Researcher: The target is a CYTH domain-containing protein from Mycetocola: MFDQASLGLPSEQASFNALGQALYVLIQPGDTRIEYEVNLLHGVGFARTRVFTPAGQKEHKGERYESITTPFAVLKSAQDLRAACYREGNGTWFSAKIVVTAQGSASAEYNYDTEPEGFPGDVVTDPAAYVEDQEFFPRNLSAQPEWLRQRLAEGQASIEASGNKRERR

The starting binder is a nanobody, numbered sequentially along its chain: QLQLVESGGGLVQAGGSMRLSCAASGTIPPGYVGWHRQAPGKQRELVAKIFLDTTRYDDSVKGRFTISRDNTKNTVYLQMNSLKVEDTAVYYCAARYSDDDNRRYWGQGTQVTVSS

Predicted complex (target, then binder):
Amino acid sequence: MFDQASLGLPSEQASFNALGQALYVLIQPGDTRIEYEVNLLHGVGFARTRVFTPAGQKEHKGERYESITTPFAVLKSAQDLRAACYREGNGTWFSAKIVVTAQGSASAEYNYDTEPEGFPGDVVTDPAAYVEDQEFFPRNLSAQPEWLRQRLAEGQASIEASGNKRERR
Amino acid sequence: QLQLVESGGGLVQAGGSMRLSCAASGTIPPGYVGWHRQAPGKQRELVAKIFLDTTRYDDSVKGRFTISRDNTKNTVYLQMNSLKVEDTAVYYCAARYSDDDNRRYWGQGTQVTVSS
Repeated sequence: MFDQASLGLPSEQASFNALGQALYVLIQPGDTRIEYEVNLLHGVGFARTRVFTPAGQKEHKGERYESITTPFAVLKSAQDLRAACYREGNGTWFSAKIVVTAQGSASAEYNYDTEPEGFPGDVVTDPAAYVEDQEFFPRNLSAQPEWLRQRLAEGQASIEASGNKRERR
Repeated sequence: QLQLVESGGGLVQAGGSMRLSCAASGTIPPGYVGWHRQAPGKQRELVAKIFLDTTRYDDSVKGRFTISRDNTKNTVYLQMNSLKVEDTAVYYCAARYSDDDNRRYWGQGTQVTVSS
């Protein structure tokens, strides 16, 4: 069905294929491709699913598309892929872009190292969410970019301030 | 446009149970759905939220409240057990769609009153 992307371990390949299939079934006659973009942490995420099609009401760089509600199966598959990409001490990616074409090819770009750019209208992610994500997908200090260290420090300080208030009650 | 309608509120004795429902006019996204509440004279606060299969609760309700959803019915639930007078509030359902607009939608609210 899909061309095998340059994937690492077999579990990553299986998870990528599942996500690609979940996106591919959304393609209708006349559509050219789907672009799925997602920012994920363990307990929070933002995503957009764009179906590129000539009849689309929205436009990006001269191409027509429709935005659709991300199906549960797609977001769940993305979560599973993120877990499959985890490497002990090195964490996993923070954002991904998956492209599936009408011809049945699929590709992925992963971001492990930069703070994700939000989609238009996104709210700022609560730093405590990074603390929780670190608990599920730990990174050794050497694998933590500076922006991540800052978010972890901010989140930990917020959690401790809340705990101190509660202890004094 | 997604519309959310809460139901299930009312009067209940302290120690009792109540289940709130939030019916959506369309498919509830797997992303972000939650319950908030606003007591008289207080700001609206998060009570519980669900993202895919991950649930989070405010400390004041942890162990007593359970959020869940039924995608086949486009409905989100809040099961409230061991209710306390301080749980008295208007409860609001909220959802955020994962789309280009990234909009958050609110219901009109349902009153929950816990009497001692």

Modeller: All structures and binding effects here are model predictions, so experiments might show something different.

Researcher: What does Asn102Tyr, in the binder's CDR3 loop, do in the first round?

Modeller: Predicted affinity is essentially unchanged. Asparagine hydrogen-bonds to target Asp122, whereas tyrosine rests against target Pro120, perhaps an even trade. The starting design remains the running best.

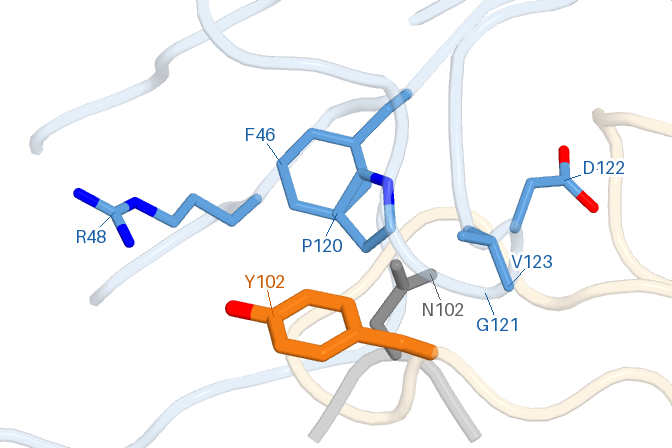
Asn102Tyr, with the old side chain gray, the new one orange, and target residues including Pro120 and Asp122 blue. Throughout, dashed lines are the polar contacts of just the one model drawn; the text counts only contacts that most of the models share.

Researcher: And Pro30Leu, in CDR1?

Modeller: It scores about level with the running best and is not kept. Leucine gives up proline's packing against target Phe72 and Leu75. New contacts elsewhere may compensate, including a salt bridge from binder Asp58 to target Arg166.

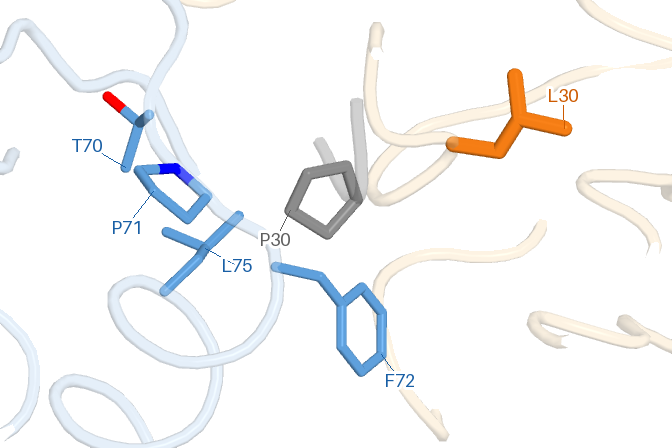
Pro30Leu beside target Phe72 and Leu75.

Researcher: What about Leu52Lys with Asp53Gln, both in CDR2?

Modeller: Predicted binding is much weaker. Leu52 lies against the target's helical residues Phe72, Leu75, Lys76 and Gln79, while Asp53 pairs with Lys76. The variant cannot be placed reliably. Adding a positive charge and removing a negative one near that lysine may be unfavorable, but neither replacement is isolated.

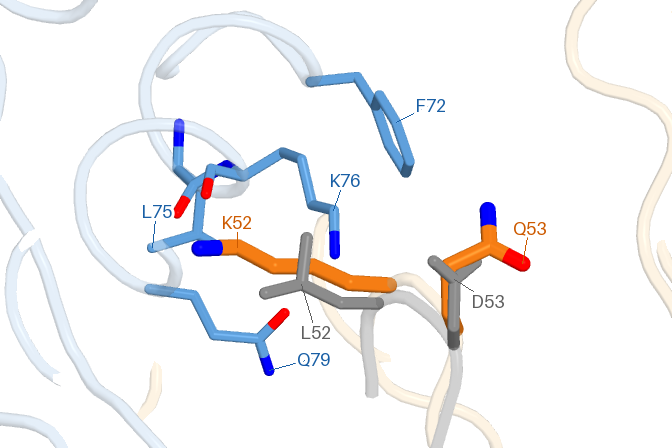
Leu52Lys and Asp53Gln overlaid on the earlier pose, with target Phe72, Leu75, Lys76 and Gln79.

Researcher: How does Asp53Thr fare alone?

Modeller: Predicted affinity decreases. The salt bridge to target Lys76 disappears, and neutral threonine finds no lasting partner, suggesting that the negative charge helps in this design.

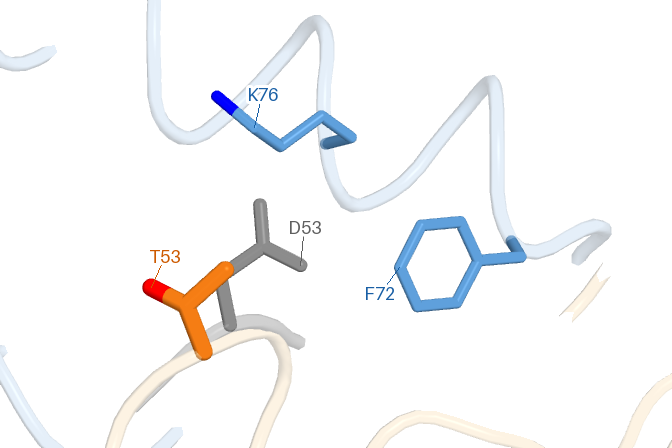
Asp53Thr with target Phe72 and Lys76.

Researcher: What happens with Asp100Phe and Asp101Thr in CDR3?

Modeller: The predicted effect is strongly negative. Asp100 forms salt bridges with target Arg50 and Lys58 and a hydrogen bond with Tyr65, while Asp101 only grazes the target. The variant has no dependable binding pose. Phenylalanine probably suits that basic patch poorly, though both replacements may contribute.

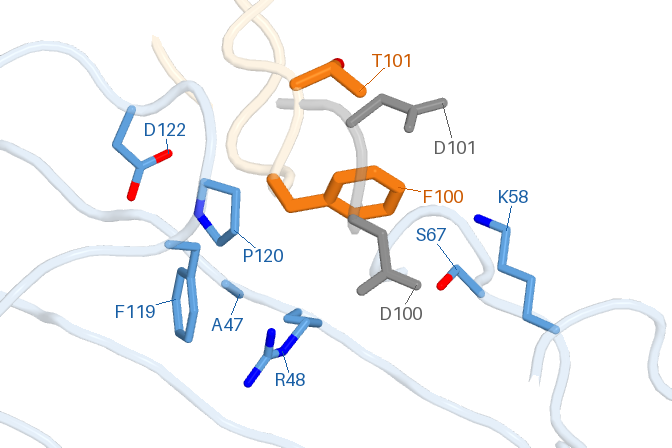
Asp100Phe and Asp101Thr with target Arg48, Lys58, Ser67 and Pro120.

Researcher: And Phe51Leu, in CDR2?

Modeller: Predicted affinity decreases sharply. Phenylalanine covers target Leu40, Gly43, Val44, Gly45 and Leu75; with leucine, the binder's placement becomes uncertain. Glycines leave backbone exposed, which a broad, flat ring may cover better than a branched side chain.

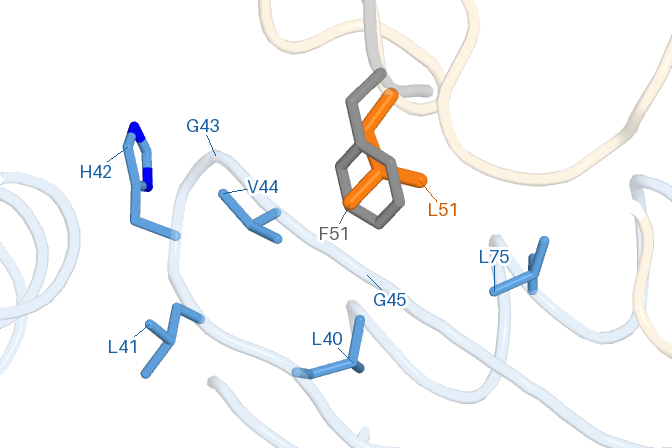
Phe51Leu with target Leu40, Gly43, Val44, Gly45 and Leu75.

Researcher: What does Ser98Asp do in CDR3?

Modeller: The modelled interface improves, and this becomes the running best. Aspartate retains serine's packing against target Ala47 and adds a backbone-to-backbone hydrogen bond with target Thr70. Binder Asp100 also gains a backbone hydrogen bond to target Ser67. Since these involve the main chain, the benefit may come from loop positioning rather than charge.

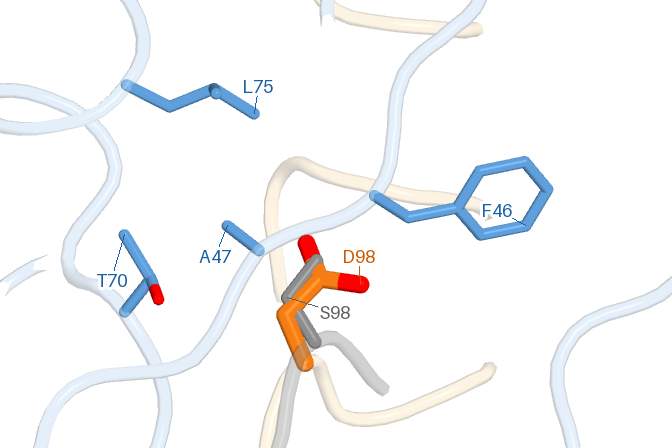
Ser98Asp beside target Ala47 and Thr70.

Researcher: With Asp98 carried forward, what about Pro30Lys plus Leu52Lys?

Modeller: That pair is far inferior by the score. Both original residues touch target Phe72 and Leu75, and no trustworthy pose emerges without them. Two lysines plausibly mismatch this hydrophobic patch beside target Lys76, though their separate effects are unknown.

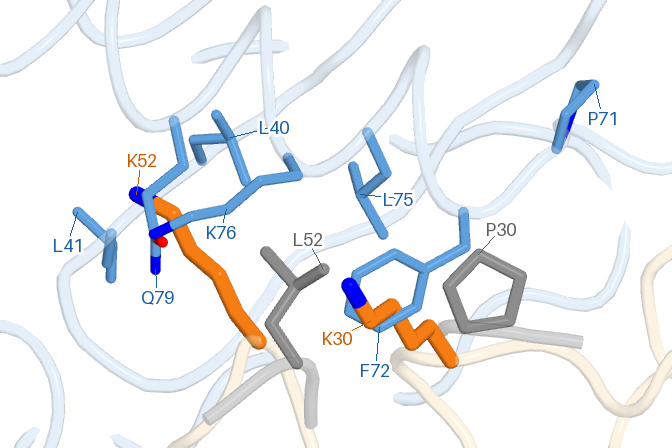
Pro30Lys and Leu52Lys overlaid on the earlier pose, with target Phe72, Leu75 and Lys76.

Researcher: How about Leu52Met in CDR2 with Asp99Tyr in CDR3?

Modeller: The modelled interface deteriorates greatly. Methionine keeps leucine's partners, and tyrosine, like the aspartate before it, only skims the target. However, the binder shifts, separating its Asp53, Tyr97 and Asp98 from target Lys76, Thr69 and Ala47, respectively. Either replacement could be responsible.

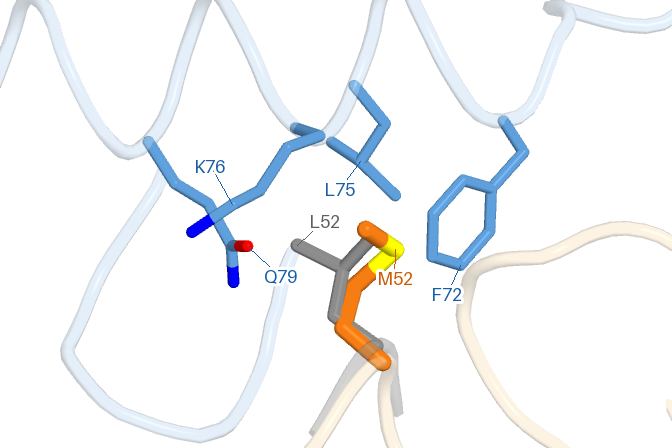
Leu52Met with target Phe72, Leu75, Lys76 and Gln79.

Researcher: What does Asp100Ser do by itself?

Modeller: Predicted binding is far weaker. Serine holds no steady contact, losing the salt bridges to target Arg50 and Lys58 and the hydrogen bonds to Tyr65 and Ser67. Binder Asp101 also loses its bridge to Lys58. A hydroxyl apparently cannot stand in for a carboxylate here.

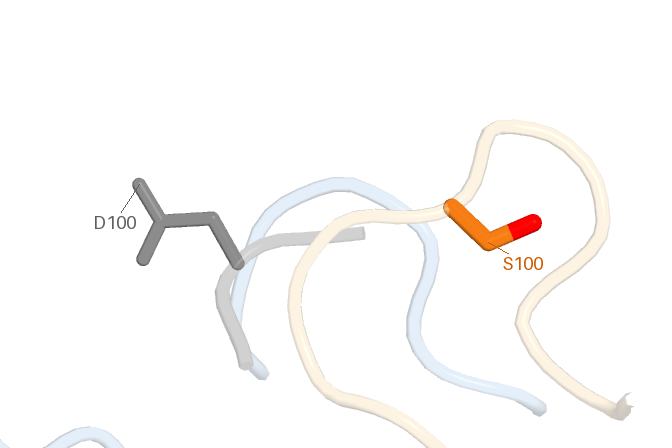
Asp100Ser, with the old binder overlaid on the new pose and no target residue near enough to draw.

Researcher: And Asn102Gly?

Modeller: The predicted effect is roughly neutral, so the running best stays. Asparagine's hydrogen bonds to target Asp122 and the Pro120 backbone give way to glancing contact. Binder Arg96 gains a salt bridge with Asp122, which may offset the loss.

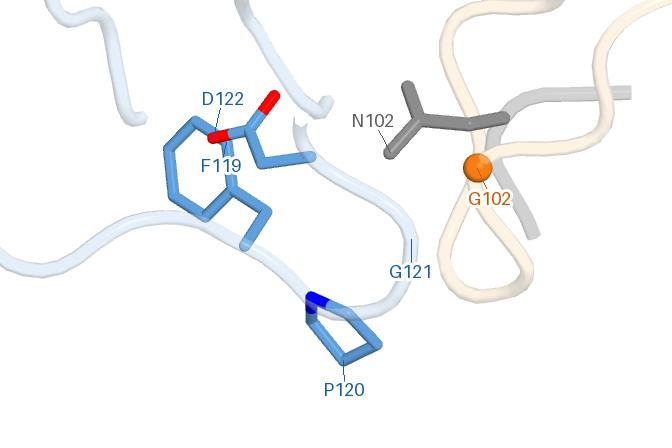
Asn102Gly near target Pro120, Gly121 and Asp122.

Researcher: What if Asp100Ser comes together with Asn102His?

Modeller: Predicted affinity decreases relative to the running best. Histidine keeps a hydrogen bond to target Asp122 and lies against Phe119 and Gly121, but serine again lacks aspartate's salt bridges. The drop is smaller than with Asp100Ser alone, so histidine may compensate in part.

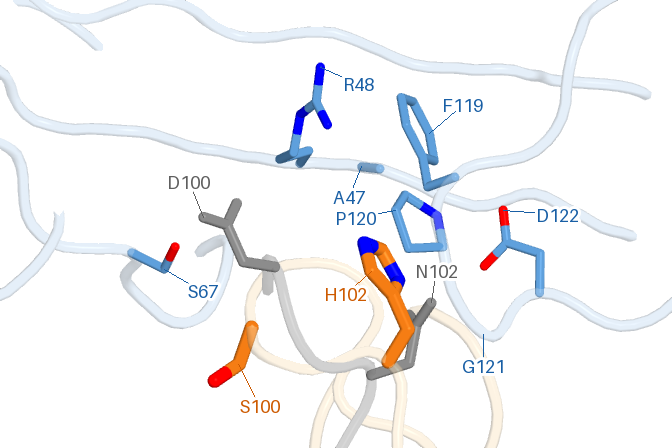
Asp100Ser and Asn102His with target Ser67, Phe119, Gly121 and Asp122.

Researcher: Back in CDR1, how does Pro30Ala do?

Modeller: Predicted binding is about the same, and proline stays. Alanine loses contact with target Thr70 but still reaches Phe72 and Leu75, so a small nonpolar side chain seems sufficient.

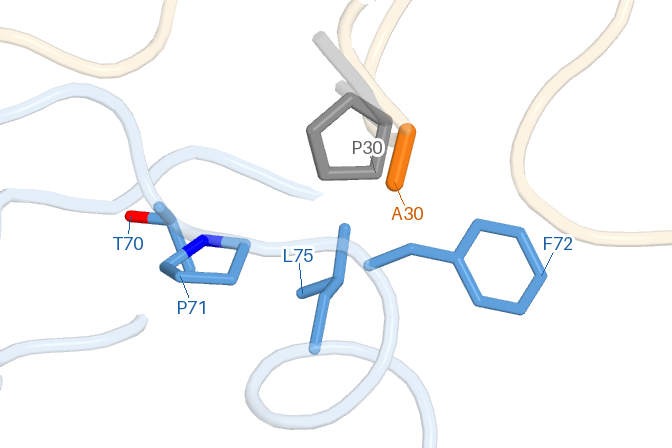
Pro30Ala beside target Thr70, Phe72 and Leu75.

Researcher: And Pro30Asp?

Modeller: It is inferior by the score. Aspartate touches target Phe72 and hydrogen-bonds to its backbone, but loses proline's packing with Thr70 and Leu75. The bond may not repay the cost of putting a charge against a hydrophobic surface.

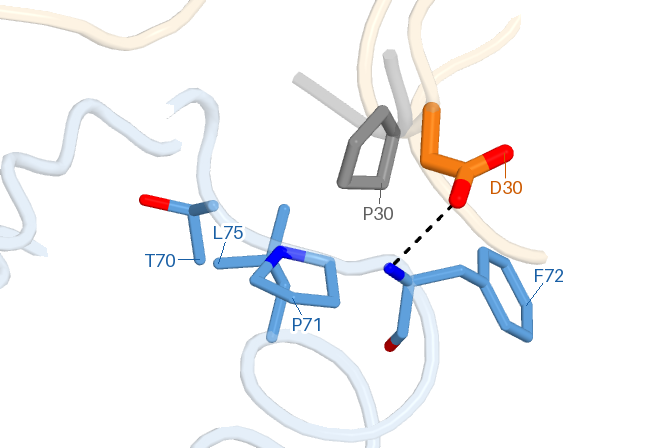
Pro30Asp with target Thr70, Phe72 and Leu75.

Researcher: What comes of Pro30Phe with Asp101Gly?

Modeller: The predicted effect is negative. Phenylalanine keeps only target Phe72 among proline's partners, while glycine forfeits the salt bridge to target Lys58. Excess bulk, lost charge or both could explain it.

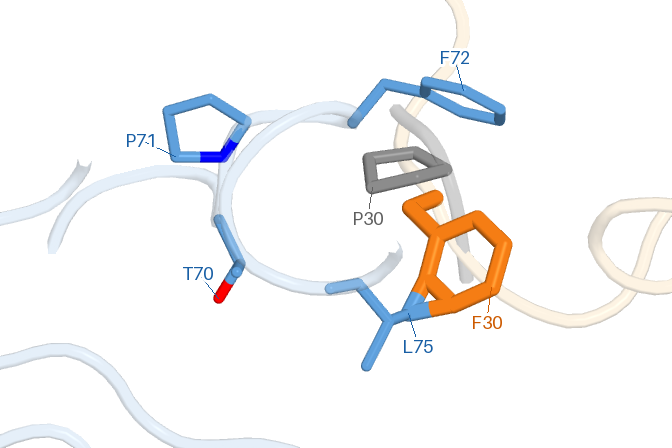
Pro30Phe near target Thr70, Phe72 and Leu75.

Researcher: What about a round combining Pro29Asp in CDR1 with Asp98Ser in CDR3?

Modeller: Predicted binding is much stronger, making this the running best. Position 29 only brushes the target before and after. Restored Ser98 leans on target Thr69, replacing aspartate's contacts with Ala47 and Thr70. Binder Asn102 gains packing on target Phe46 and a hydrogen bond to the Ala47 backbone, and binder Asp101 reaches target Pro120. Some contacts disappear, including binder Asp53's bridge to target Lys76.

The loops may settle more favorably, but the contacts do not clearly explain so large a gain. Since position 98 reverts, Pro29Asp is the only replacement carried forward.

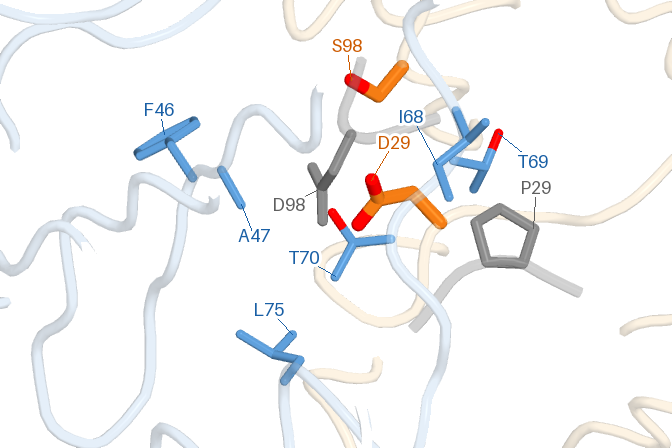
Pro29Asp and Asp98Ser with target Phe46, Ala47, Thr69 and Thr70.

Researcher: On that background, what does Pro30Asn do?

Modeller: The modelled interface deteriorates sharply. Proline's packing against target Thr70, Phe72 and Leu75 shrinks to a faint touch on Leu75, and CDR3 loses contacts too. A polar amide seems poorly suited to this patch, even though binder Asp53 regains its salt bridge.

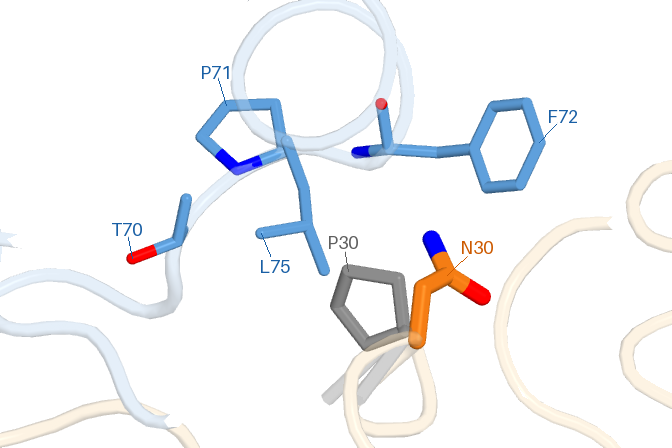
Pro30Asn beside target Thr70, Phe72 and Leu75.

Researcher: And Arg96Leu, in CDR3?

Modeller: Predicted binding is weaker. Leucine preserves the packing against target Phe46 but cannot supply arginine's hydrogen bond to the backbone of target Gly45. That suggests packing alone is insufficient here.

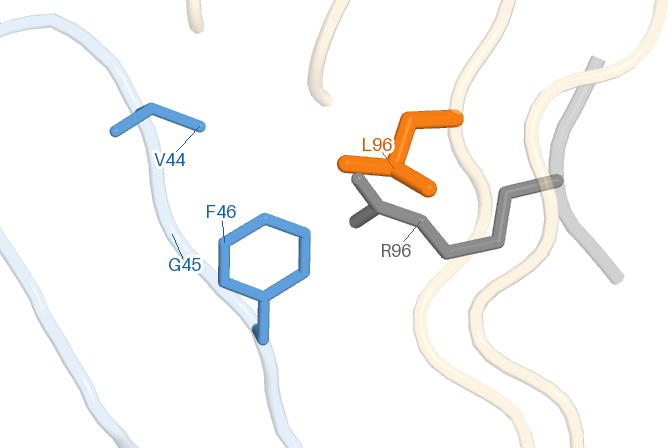
Arg96Leu with target Val44, Gly45 and Phe46.

Researcher: Which design is best overall?

Modeller: The starting nanobody with Pro29Asp alone, which is far superior to the start by the score and has a confidently predicted interface: QLQLVESGGGLVQAGGSMRLSCAASGTIDPGYVGWHRQAPGKQRELVAKIFLDTTRYDDSVKGRFTISRDNTKNTVYLQMNSLKVEDTAVYYCAARYSDDDNRRYWGQGTQVTVSS

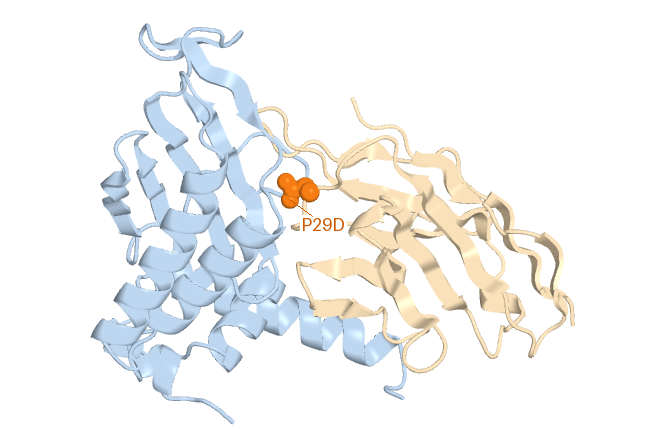
The whole final complex, with the target pale blue, the binder pale orange and the Pro29Asp side chain as orange spheres.

Researcher: So what does this target want from a binder?

Modeller: The predictions favor nonpolar packing alongside well-placed charges. For packing, they favor an aromatic ring at binder position 51 over target Leu40 and Gly43 to Gly45, and leucine at 52 against the helix from Phe72 to Gln79. Proline suits position 30, beside that helix, where alanine and leucine are also tolerated.

In CDR3, they favor aspartate at 100 facing target Arg50, Tyr65 and Ser67, and arginine at 96 reaching target Gly45 and Phe46. The final model also pairs binder Asp99 with target Lys58 and binder Arg56 with target Glu132, though no round isolates either. Aspartate at 29 is favored despite little direct contact. Aspartate at 53 is preferred to threonine, although the best design lacks its salt bridge, and position 102 tolerates change in the earlier designs.

The predictions argue against polar or charged residues at 30, removing the ring at 51, neutralizing 100 and putting leucine at 96. Lysine at 52 also looks risky, though it appears only in paired replacements.